The target was an AMP-binding enzyme from Corynebacterium belfantii.

Its sequence: MTQKAYTAGWFHSGDLGYKDEDGYFYIVYHLKDLIITGGENVYPAEVERVIAENDDIFGNAVVGFPDERWGETIVAVVQPRPGATITIGALRAHCERHLARYKLPRHLVVVDEILRNSAGKIDKIGLRRVVEEELTQQAGSAV

The starting antibody Fv, with heavy (HC) and light (LC) chains each numbered sequentially: VH: QVQLQQSGAELMKPGASVKISCKATGYTYTRLSMAWVKQRPGHGLEWIGEIRLGSGTTNYNEKFKGKATFTADTSSNTAYMQLSSLTSEDSAVYYCARVNRSVGALSYWGQGTTLTVSS VL: DIQMTQTTSSLSASLGDRVTISCRASQDLYMDLNWYQQKPDGTVKLLIYYTDNLQSGVPSRFSGSGSGTDYSLTISNLEQEDIATYFCQQYYRSSATFGGGTKLEIK

The two are predicted to dock like this:
């Protein structure tokens, strides 16, 4: 089996990609989606791929959300499969087998459906609104 | 402020069915999930299951399948639990509670509904 | 099934004491552990969620700690209103499980 050599780099378009040994460029991460938590870079797509390997999860999206301690915190928005139950602890246990600890979601928002815009792409703006509502509900729900 | 108001105490005969209600007020969040919990006198807490009011999706503790049936009326933010084929083992206080699904916590609890099943 | 054990079913303490209530799970909970207070009148409140997060409106004298299979609830300055039964709880996959409870009395 031939293993390809990879060189990671920044593109001026604001995307991060890599170059294989044949000289072809591949766009892997979008810099505008980058989460900076505790000074560390976290790319949602990397975390989303690991989350998607969980058989109880139908769909997911990973977003950053403002946090007083971390600057940004990692939020996993998850649509479980019918009849499945996902909690933040179970999700972190799954992710910890594949990701460094600083990349693990600190919050989970369970939704019935992952929001998409009219172009069929994940609606990150709408999801941040859902996240804000859910996290505010948790923090302010015992008045 | 969130409040959960349960229906009043019930006195029932064996073999009957009963329906307990739980109304959420002071709350506009449409993704509300409601859990039901049983507590027999001198015993701990036992989770019966939960219902998501918006979709009607239910999740039952296996021990209560066939005993408990959950329904909901989303227009009134009211959850219901029906207990069928009552026996003395069903005499208990029943709580409803709002579920925080992110951590599986029961964040707000109703006042409890006492069910007494006696011949 | 995950079994939740609170080996101390009852304990007595004096006002102002620091009290620690223990909870053990049959498997790693990955910090998915919650604590509840049930007053003698039957009123139930969430105290702590996800091991150490204080629910809004709960006095700061309550705290939670632990990891893996071993978790604790601590009351740092016991007050008369803290007379209650305390339950730990976990939720995994398809069901929630409560510990058996620890009744706290003030002598």
């Amino acid at each position: 089996m031939t293993q390809k050599a990879y060189t990671a780099g920044w593109f001026h378009s604001g995307d991060l990609g890599y170059k294989d040994e044949d000289g072809y460029f591949y766009i892997v991460y979008h810099l505008k989606d980058l989460i900076i938590t505790g000074g560390e870079n976290v790319y949602p797509a990397e975390v989303e791929r690991v989350i998607a390997e969980n058989d109880d999860i139908f769909g997911n999206a990973v977003v950053g959300f403002p946090d007083e301690r971390w600057g940004e915190t990692i939020v996993a928005v998850v649509q479980p499969r019918p009849g499945a139950t996902i909690t933040i602890g179970a999700l972190r246990a799954h992710c910890e087998r594949h990701l460094a600890r600083y990349k693990l979601p600190r919050h989970l928002v369970v939704v019935d459906e992952i929001l998409r815009n009219s172009a069929g792409k994940i609606d990150k703006i709408g999801l941040r609104r859902v996240v804000e509502e859910e996290l505010t509900q948790q923090a302010g729900s015992a008045v | 402020q969130v409040q959960l108001q349960q229906s009043g105490a019930e006195l029932m005969k064996p073999g009957a069915s009963v329906k307990i209600s739980c109304k959420a007020t002071g709350y506009t969040y449409t993704r509300l999930s409601m859990a039901w919990v049983k507590q027999r006198p001198g015993h701990g807490l036992e989770w019966i299951g939960e219902i998501r009011l918006g979709s009607g999706t239910t999740n039952y503790n296996e021990k209560f399948k066939g005993k408990a049936t959950f329904t909901a009326d989303t227009s009134s933010n009211t959850a219901y639990m029906q207990l069928s084929s009552l026996t003395s083992e069903d005499s208990a206080v029943y709580y409803c509670a709002r579920v925080n699904r992110s951590v599986g916590a029961l964040s707000y609890w109703g006042q409890g509904t006492t069910l007494t099943v006696s011949s | 099934d995950i079994q939740m054990t609170q080996t101390t079913s009852s304990l007595s303490a004096s006002l102002g004491d620091r009290v620690t209530i223990s909870c053990r799970a049959s498997q790693d909970l990955y910090m998915d552990l919650n604590w509840y207070q049930q007053k003698p009148d039957g009123t139930v409140k969430l105290l702590i969620y996800y091991t150490d997060n204080l629910q809004s409106g709960v006095p700061s004298r309550f705290s939670g700690s632990g990891s893996g299979t071993d978790y604790s609830l601590t009351i740092s300055n016991l007050e008369q209103e803290d007379i209650a039964t305390y339950f730990c709880q976990q939720y995994y996959r398809s069901s929630a499980t409560f510990g058996g409870g620890t009744k706290l009395e003030i002598k």

Every structure and binding effect described here was predicted by computation, not measured.

The first mutant was HC G104R + LC Y92W. The glycine, in CDR-H3, grazed target T87, and the tyrosine, in CDR-L3, rested on target A90. This pair scored far below the starting design, which remained the incumbent. The model could not place the antibody with confidence, so there were no new contacts to read. Both swaps added bulk, which may have crowded this part of the target, though neither was tested alone.

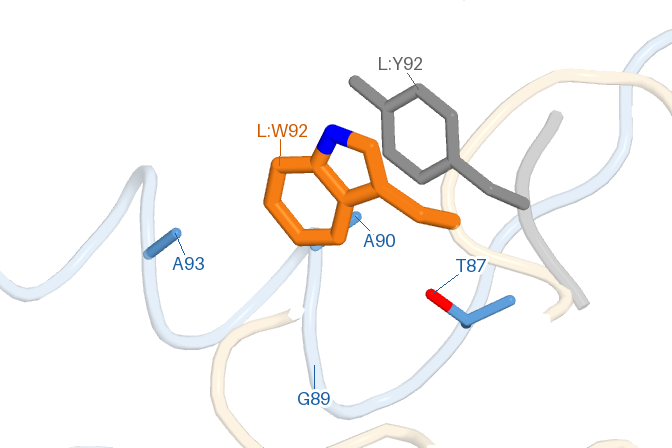
LC Y92W is shown near target T87, G89, A90 and A93, with the old side chain gray, the new one orange and target residues blue. The close-ups each come from a single predicted structure, whose polar contacts are dashed; some don't hold up in repeat predictions, and the text doesn't count them.

Next came LC R93W, at a CDR-L3 arginine that formed a salt bridge with target D56. By the model, this mutant was far less likely to bind. No reliable complex emerged. A rigid, neutral indole was presumably a poor substitute for arginine's flexible reach and charged, hydrogen-bonding tip.

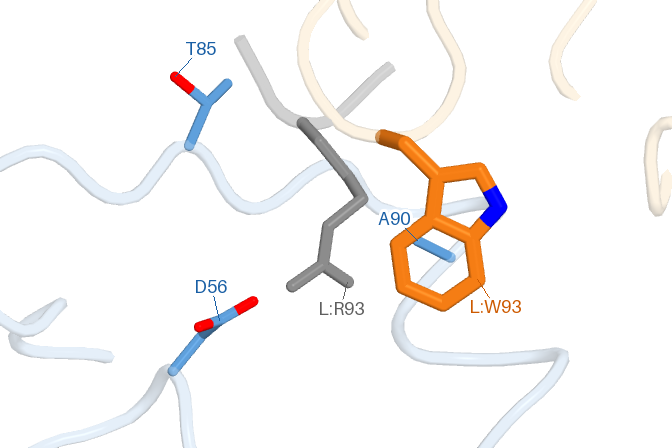
LC R93W is shown with target D56, T85 and A90.

HC V103Q changed a CDR-H3 valine that only brushed target T87 and I88. It underperformed badly in silico, and its position on the target was uncertain. Such light contacts hardly explained the drop; perhaps the compact, branched valine helped shape the loop.

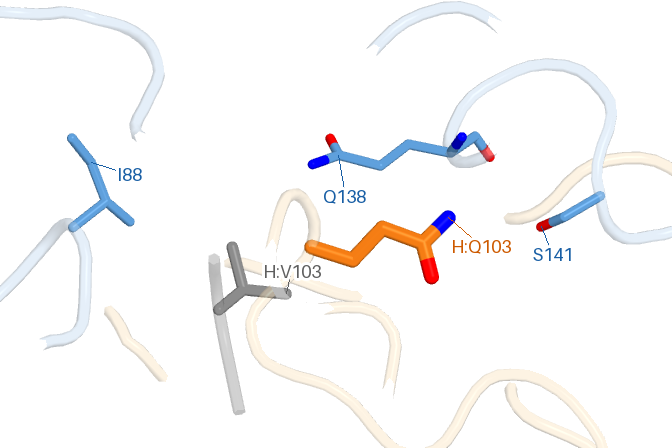
HC V103Q is overlaid on the incumbent's pose beside target I88, Q138 and S141.

LC Y91H + LC R93K altered two CDR-L3 residues, the tyrosine lying against target T85 and the arginine paired with target D56. Together they were expected to hurt severely, and the model found no convincing arrangement. Keeping a ring at one position and a positive charge at the other was not enough, although this mutant could not show which swap mattered.

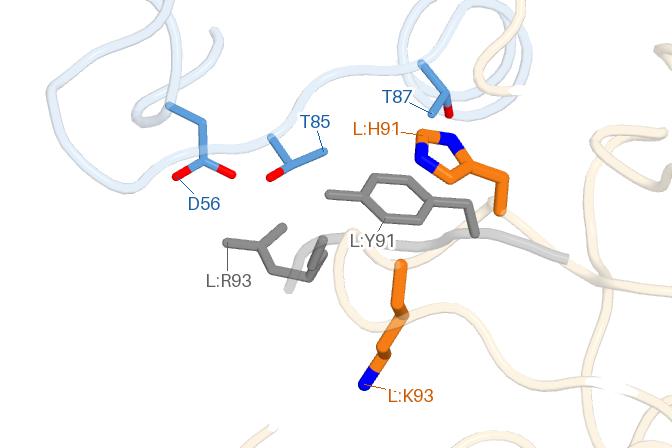
LC Y91H + LC R93K is overlaid on the incumbent's pose with target D56, T85 and T87.

LC Y50D + LC Y91A replaced the CDR-L2 tyrosine covering target I88 and G89, along with the tyrosine on target T85. The mutant scored far below the incumbent and had no dependable placement. Losing two rings probably removed useful packing, and aspartate would have been a poor neighbor for a hydrophobic isoleucine.

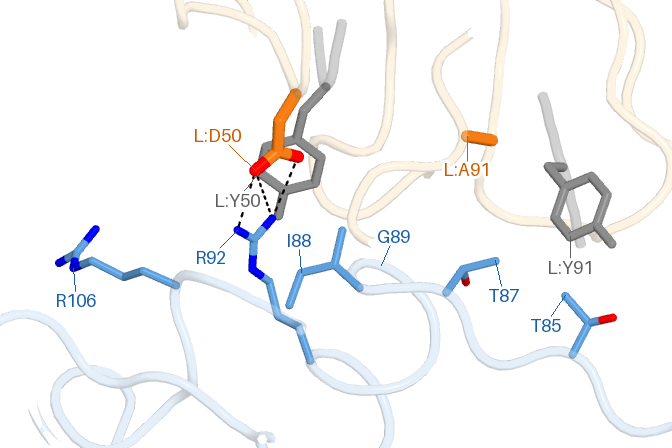
LC Y50D + LC Y91A appears with target T85, T87, I88, G89, R92 and R106.

In HC N59D + HC G104K, the original CDR-H2 asparagine lightly touched target T85, as the glycine did target T87. Binding became much less likely, by the model, which could not settle on a complex. Both mutants with a long, positive residue at HC 104 had now fared poorly. That suggested limited room there, but each carried a second swap that could have been responsible.

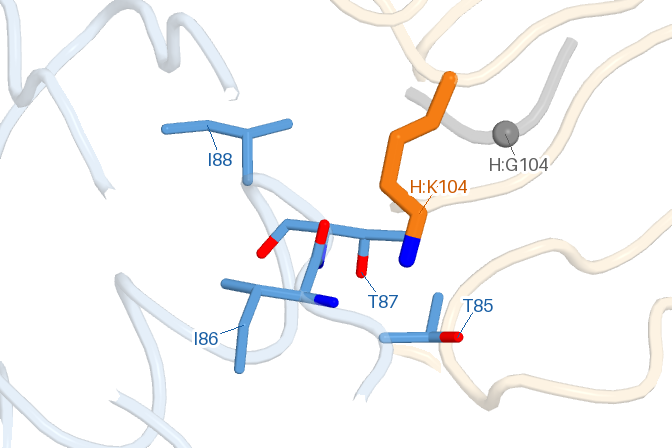
HC G104K is superimposed on the incumbent's pose near target T85, I86, T87 and I88.

HC N100D + LC Y50W changed a CDR-H3 asparagine resting against target Q138 and the tyrosine over target I88 and G89. The pair underperformed by a wide margin in silico, leaving no trustworthy contacts. The new charge might have been costly to bury, or the larger ring might not have fitted.

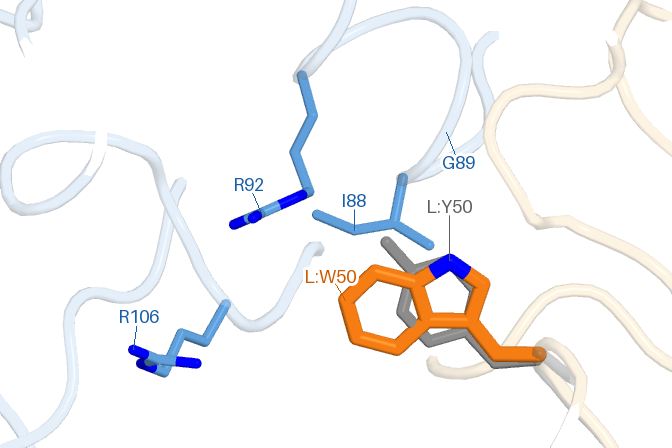
LC Y50W is superimposed on the incumbent's pose near target I88, G89, R92 and R106.

Then came LC Y30S + LC Y91H. The first tyrosine, in CDR-L1, lay across G89 and A93 on a target helix, and the second met target T85. The modelled interface improved, and this mutant became the incumbent. Serine kept the contact with G89 and histidine the one with T85, while HC Y29 lost a hydrogen bond to target E134. Smaller polar side chains may have seated the light chain more comfortably, though the credit belonged to the pair.

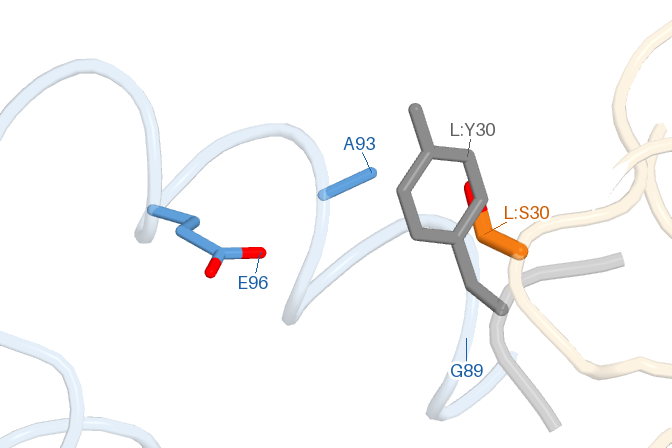
LC Y30S is shown beside target G89, A93 and E96.

On that background, LC R93K was tried alone. The arginine now made only glancing contact with target D56 and T85. The mutant scored far below the new incumbent. Lysine grazed target T87, and the antibody shifted: HC S102 traded its backbone hydrogen bond with target I88 for one with target L108, and LC D32 lost its hydrogen bonds to target T87 and the A90 backbone. Since the charge was preserved, arginine's shape or hydrogen-bonding pattern probably helped hold the interface in register.

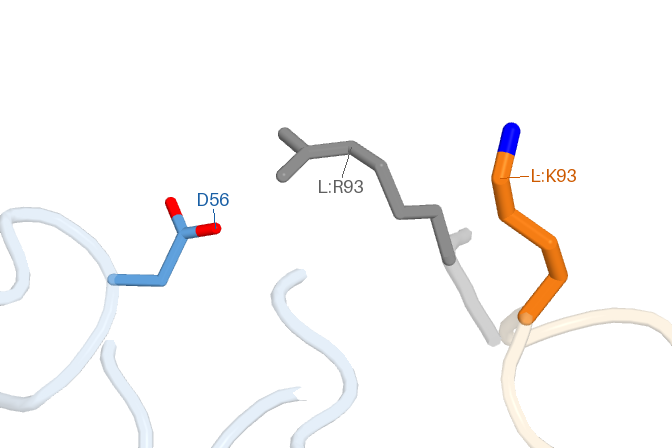
LC R93K is shown with target D56.

HC G54R replaced a CDR-H2 glycine that had no consistent contact with the target. It outperformed the incumbent in silico and was carried forward. The arginine found no steady partner either, and LC Y50 lost its packing against target G89, so the contacts did not explain the gain. Longer-range attraction to the acidic target D112 was one possibility.

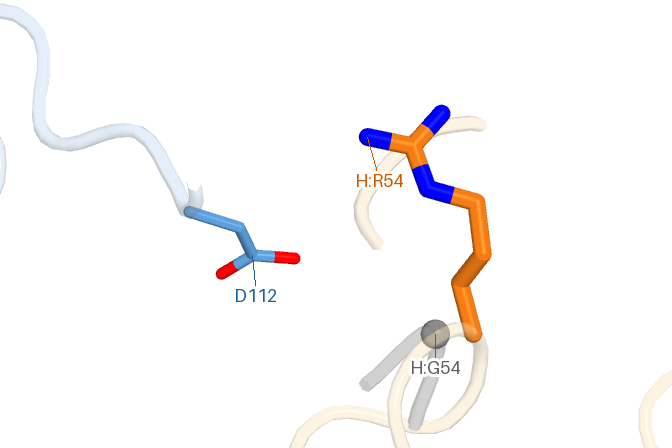
HC G54R appears with target D112.

HC R52L + HC Y108V changed a CDR-H2 arginine that lay against target D112 and formed a salt bridge with it, plus a CDR-H3 tyrosine that skimmed target G140. The modelled interface deteriorated sharply. Leucine still touched D112 but could not pair with its charge, valine made no lasting contact, and HC Y29 gained packing against target E134. The lost salt bridge was the likeliest cause, although the valine could have contributed.

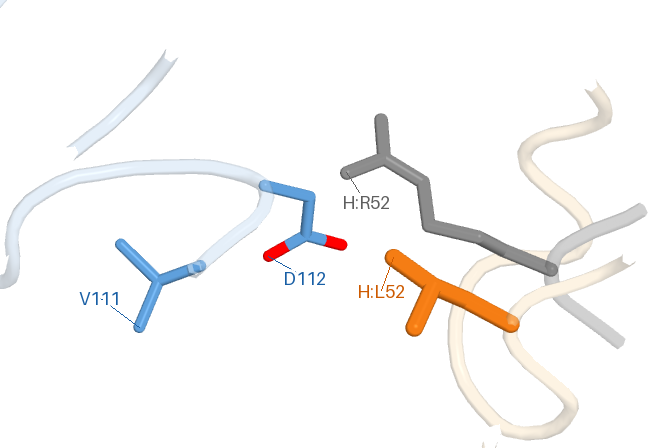
HC R52L is shown beside target V111 and D112.

LC Y49F + LC Y50I involved neighboring tyrosines, a framework residue with no stable target contact and the CDR-L2 residue on target I88. By the model, this mutant was far less likely to bind, and it could not be positioned reliably. Aspartate, tryptophan and isoleucine at LC 50 had each accompanied a large drop. That hinted at a specific fit for tyrosine, although every case included another swap.

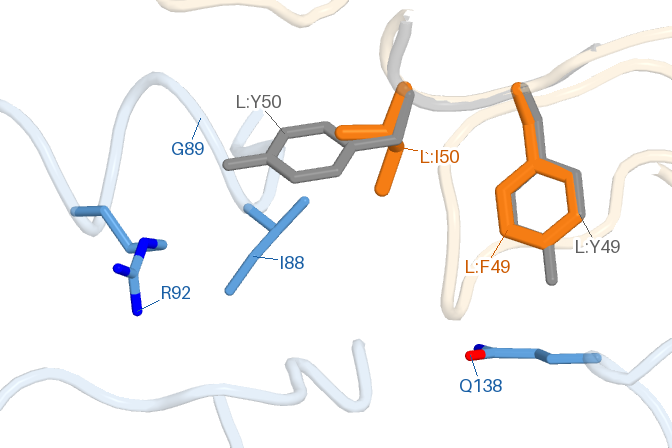
LC Y49F + LC Y50I is overlaid on the incumbent's pose with target I88, G89, R92 and Q138.

HC Y29T exchanged a CDR-H1 tyrosine that, in this incumbent, had no persistent contact with the target. The swap was expected to hurt. Threonine just reached target E134. The tyrosine had packed against that glutamate in some other designs, so its longer reach may have been useful even when the contact was intermittent.

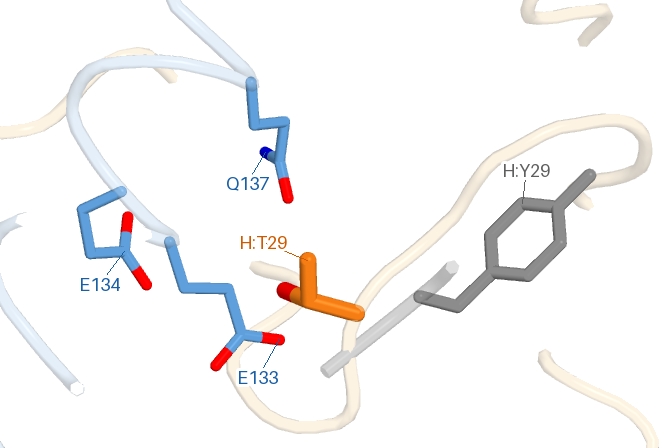
HC Y29T appears with target E133, E134 and Q137.

HC S55T added a methyl group to a CDR-H2 serine at the edge of target D112. It scored about level with the incumbent and was not kept. Threonine packed against D112, and HC Y29 settled onto target E134. Extra contact with these acidic side chains apparently offered little without a new polar interaction.

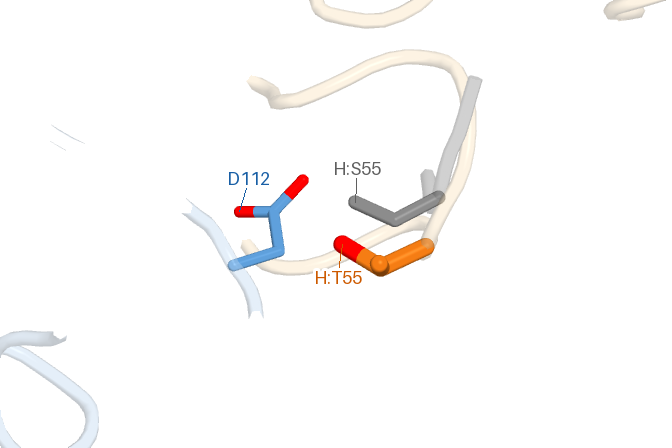
HC S55T is shown next to target D112.

HC N100Q + LC D52S lengthened the asparagine against target Q138 and replaced a CDR-L2 aspartate that had no regular target partner. This mutant was more likely to bind, by the model, and became the incumbent. Glutamine only brushed Q138, serine made no steady contact, and HC R52 lost its packing against target D112. None of that accounted for the gain. Removing a negative charge may have suited a site with several acidic residues, but the swaps were not separated.

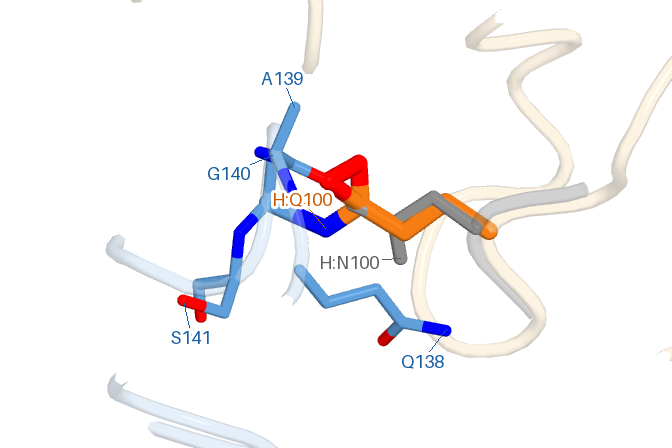
HC N100Q is shown with target Q138, A139, G140 and S141.

In HC N59D + LC Y49W, the asparagine being replaced now lay against target G83 and hydrogen-bonded to target T85, while the framework tyrosine still lacked a steady contact. The pair scored below the incumbent. Aspartate merely grazed T85, and tryptophan found no stable partner. LC D32 gained packing against target T87, but HC R101 lost its hydrogen bond to the backbone of target V110. Aspartate lacks asparagine's hydrogen-bond donor, which offered a plausible reason, though an indirect effect of the tryptophan remained possible.

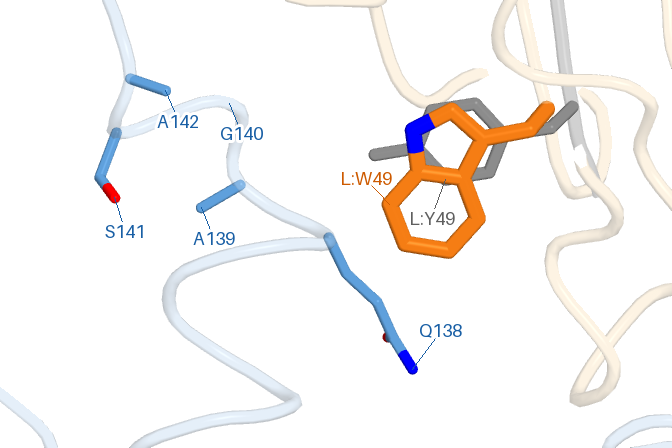
LC Y49W appears with target Q138, A139, G140, S141 and A142.

The best design overall was therefore HC G54R + HC N100Q + LC Y30S + LC D52S + LC Y91H. It scored far above the starting antibody, and its interface was predicted with confidence.

Its sequence: VH: QVQLQQSGAELMKPGASVKISCKATGYTYTRLSMAWVKQRPGHGLEWIGEIRLRSGTTNYNEKFKGKATFTADTSSNTAYMQLSSLTSEDSAVYYCARVQRSVGALSYWGQGTTLTVSS VL: DIQMTQTTSSLSASLGDRVTISCRASQDLSMDLNWYQQKPDGTVKLLIYYTSNLQSGVPSRFSGSGSGTDYSLTISNLEQEDIATYFCQQHYRSSATFGGGTKLEIK

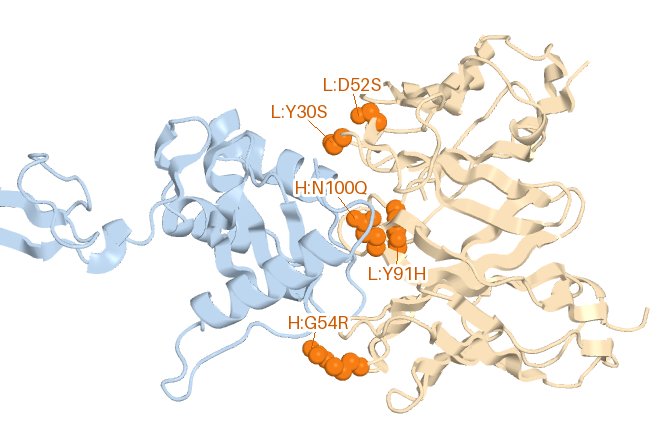
The whole final complex is shown with the target pale blue, the antibody pale orange and side chains that differ from the start as orange spheres.

What did this target want from a binder? Along target T85 to A90, the predictions favored precise hydrogen bonds flanked by rings. LC D32 bonded to target T87 and the backbone of G89 and A90, a natural role for aspartate at the start of a helix. HC S102 paired backbone to backbone with target I88, and HC N59 and LC H91 both hydrogen-bonded to target T85. Tyrosines at LC 50 and LC 92 covered target I88 and A90, while a small serine at LC 30 sufficed against target G89.

Opposite the acidic residues, the predictions favored arginine. In the final complex, HC R31 formed salt bridges with target E133 and E134, while HC R101 paired with target D112 and held the backbone of target V110. HC Y27 and HC Y29 added aromatic packing against target Q137 and E134.

The predictions also favored arginine at HC 54, LC 93 and probably HC 52, and valine at HC 103, although none was among the final design's main contacts. They argued against shortening HC Y29 to threonine, and against even lysine at LC 93. More tentatively, since the evidence came from paired swaps, they favored keeping LC Y50 and avoiding long, positive side chains at HC 104 and aspartate at HC 59 or HC 100.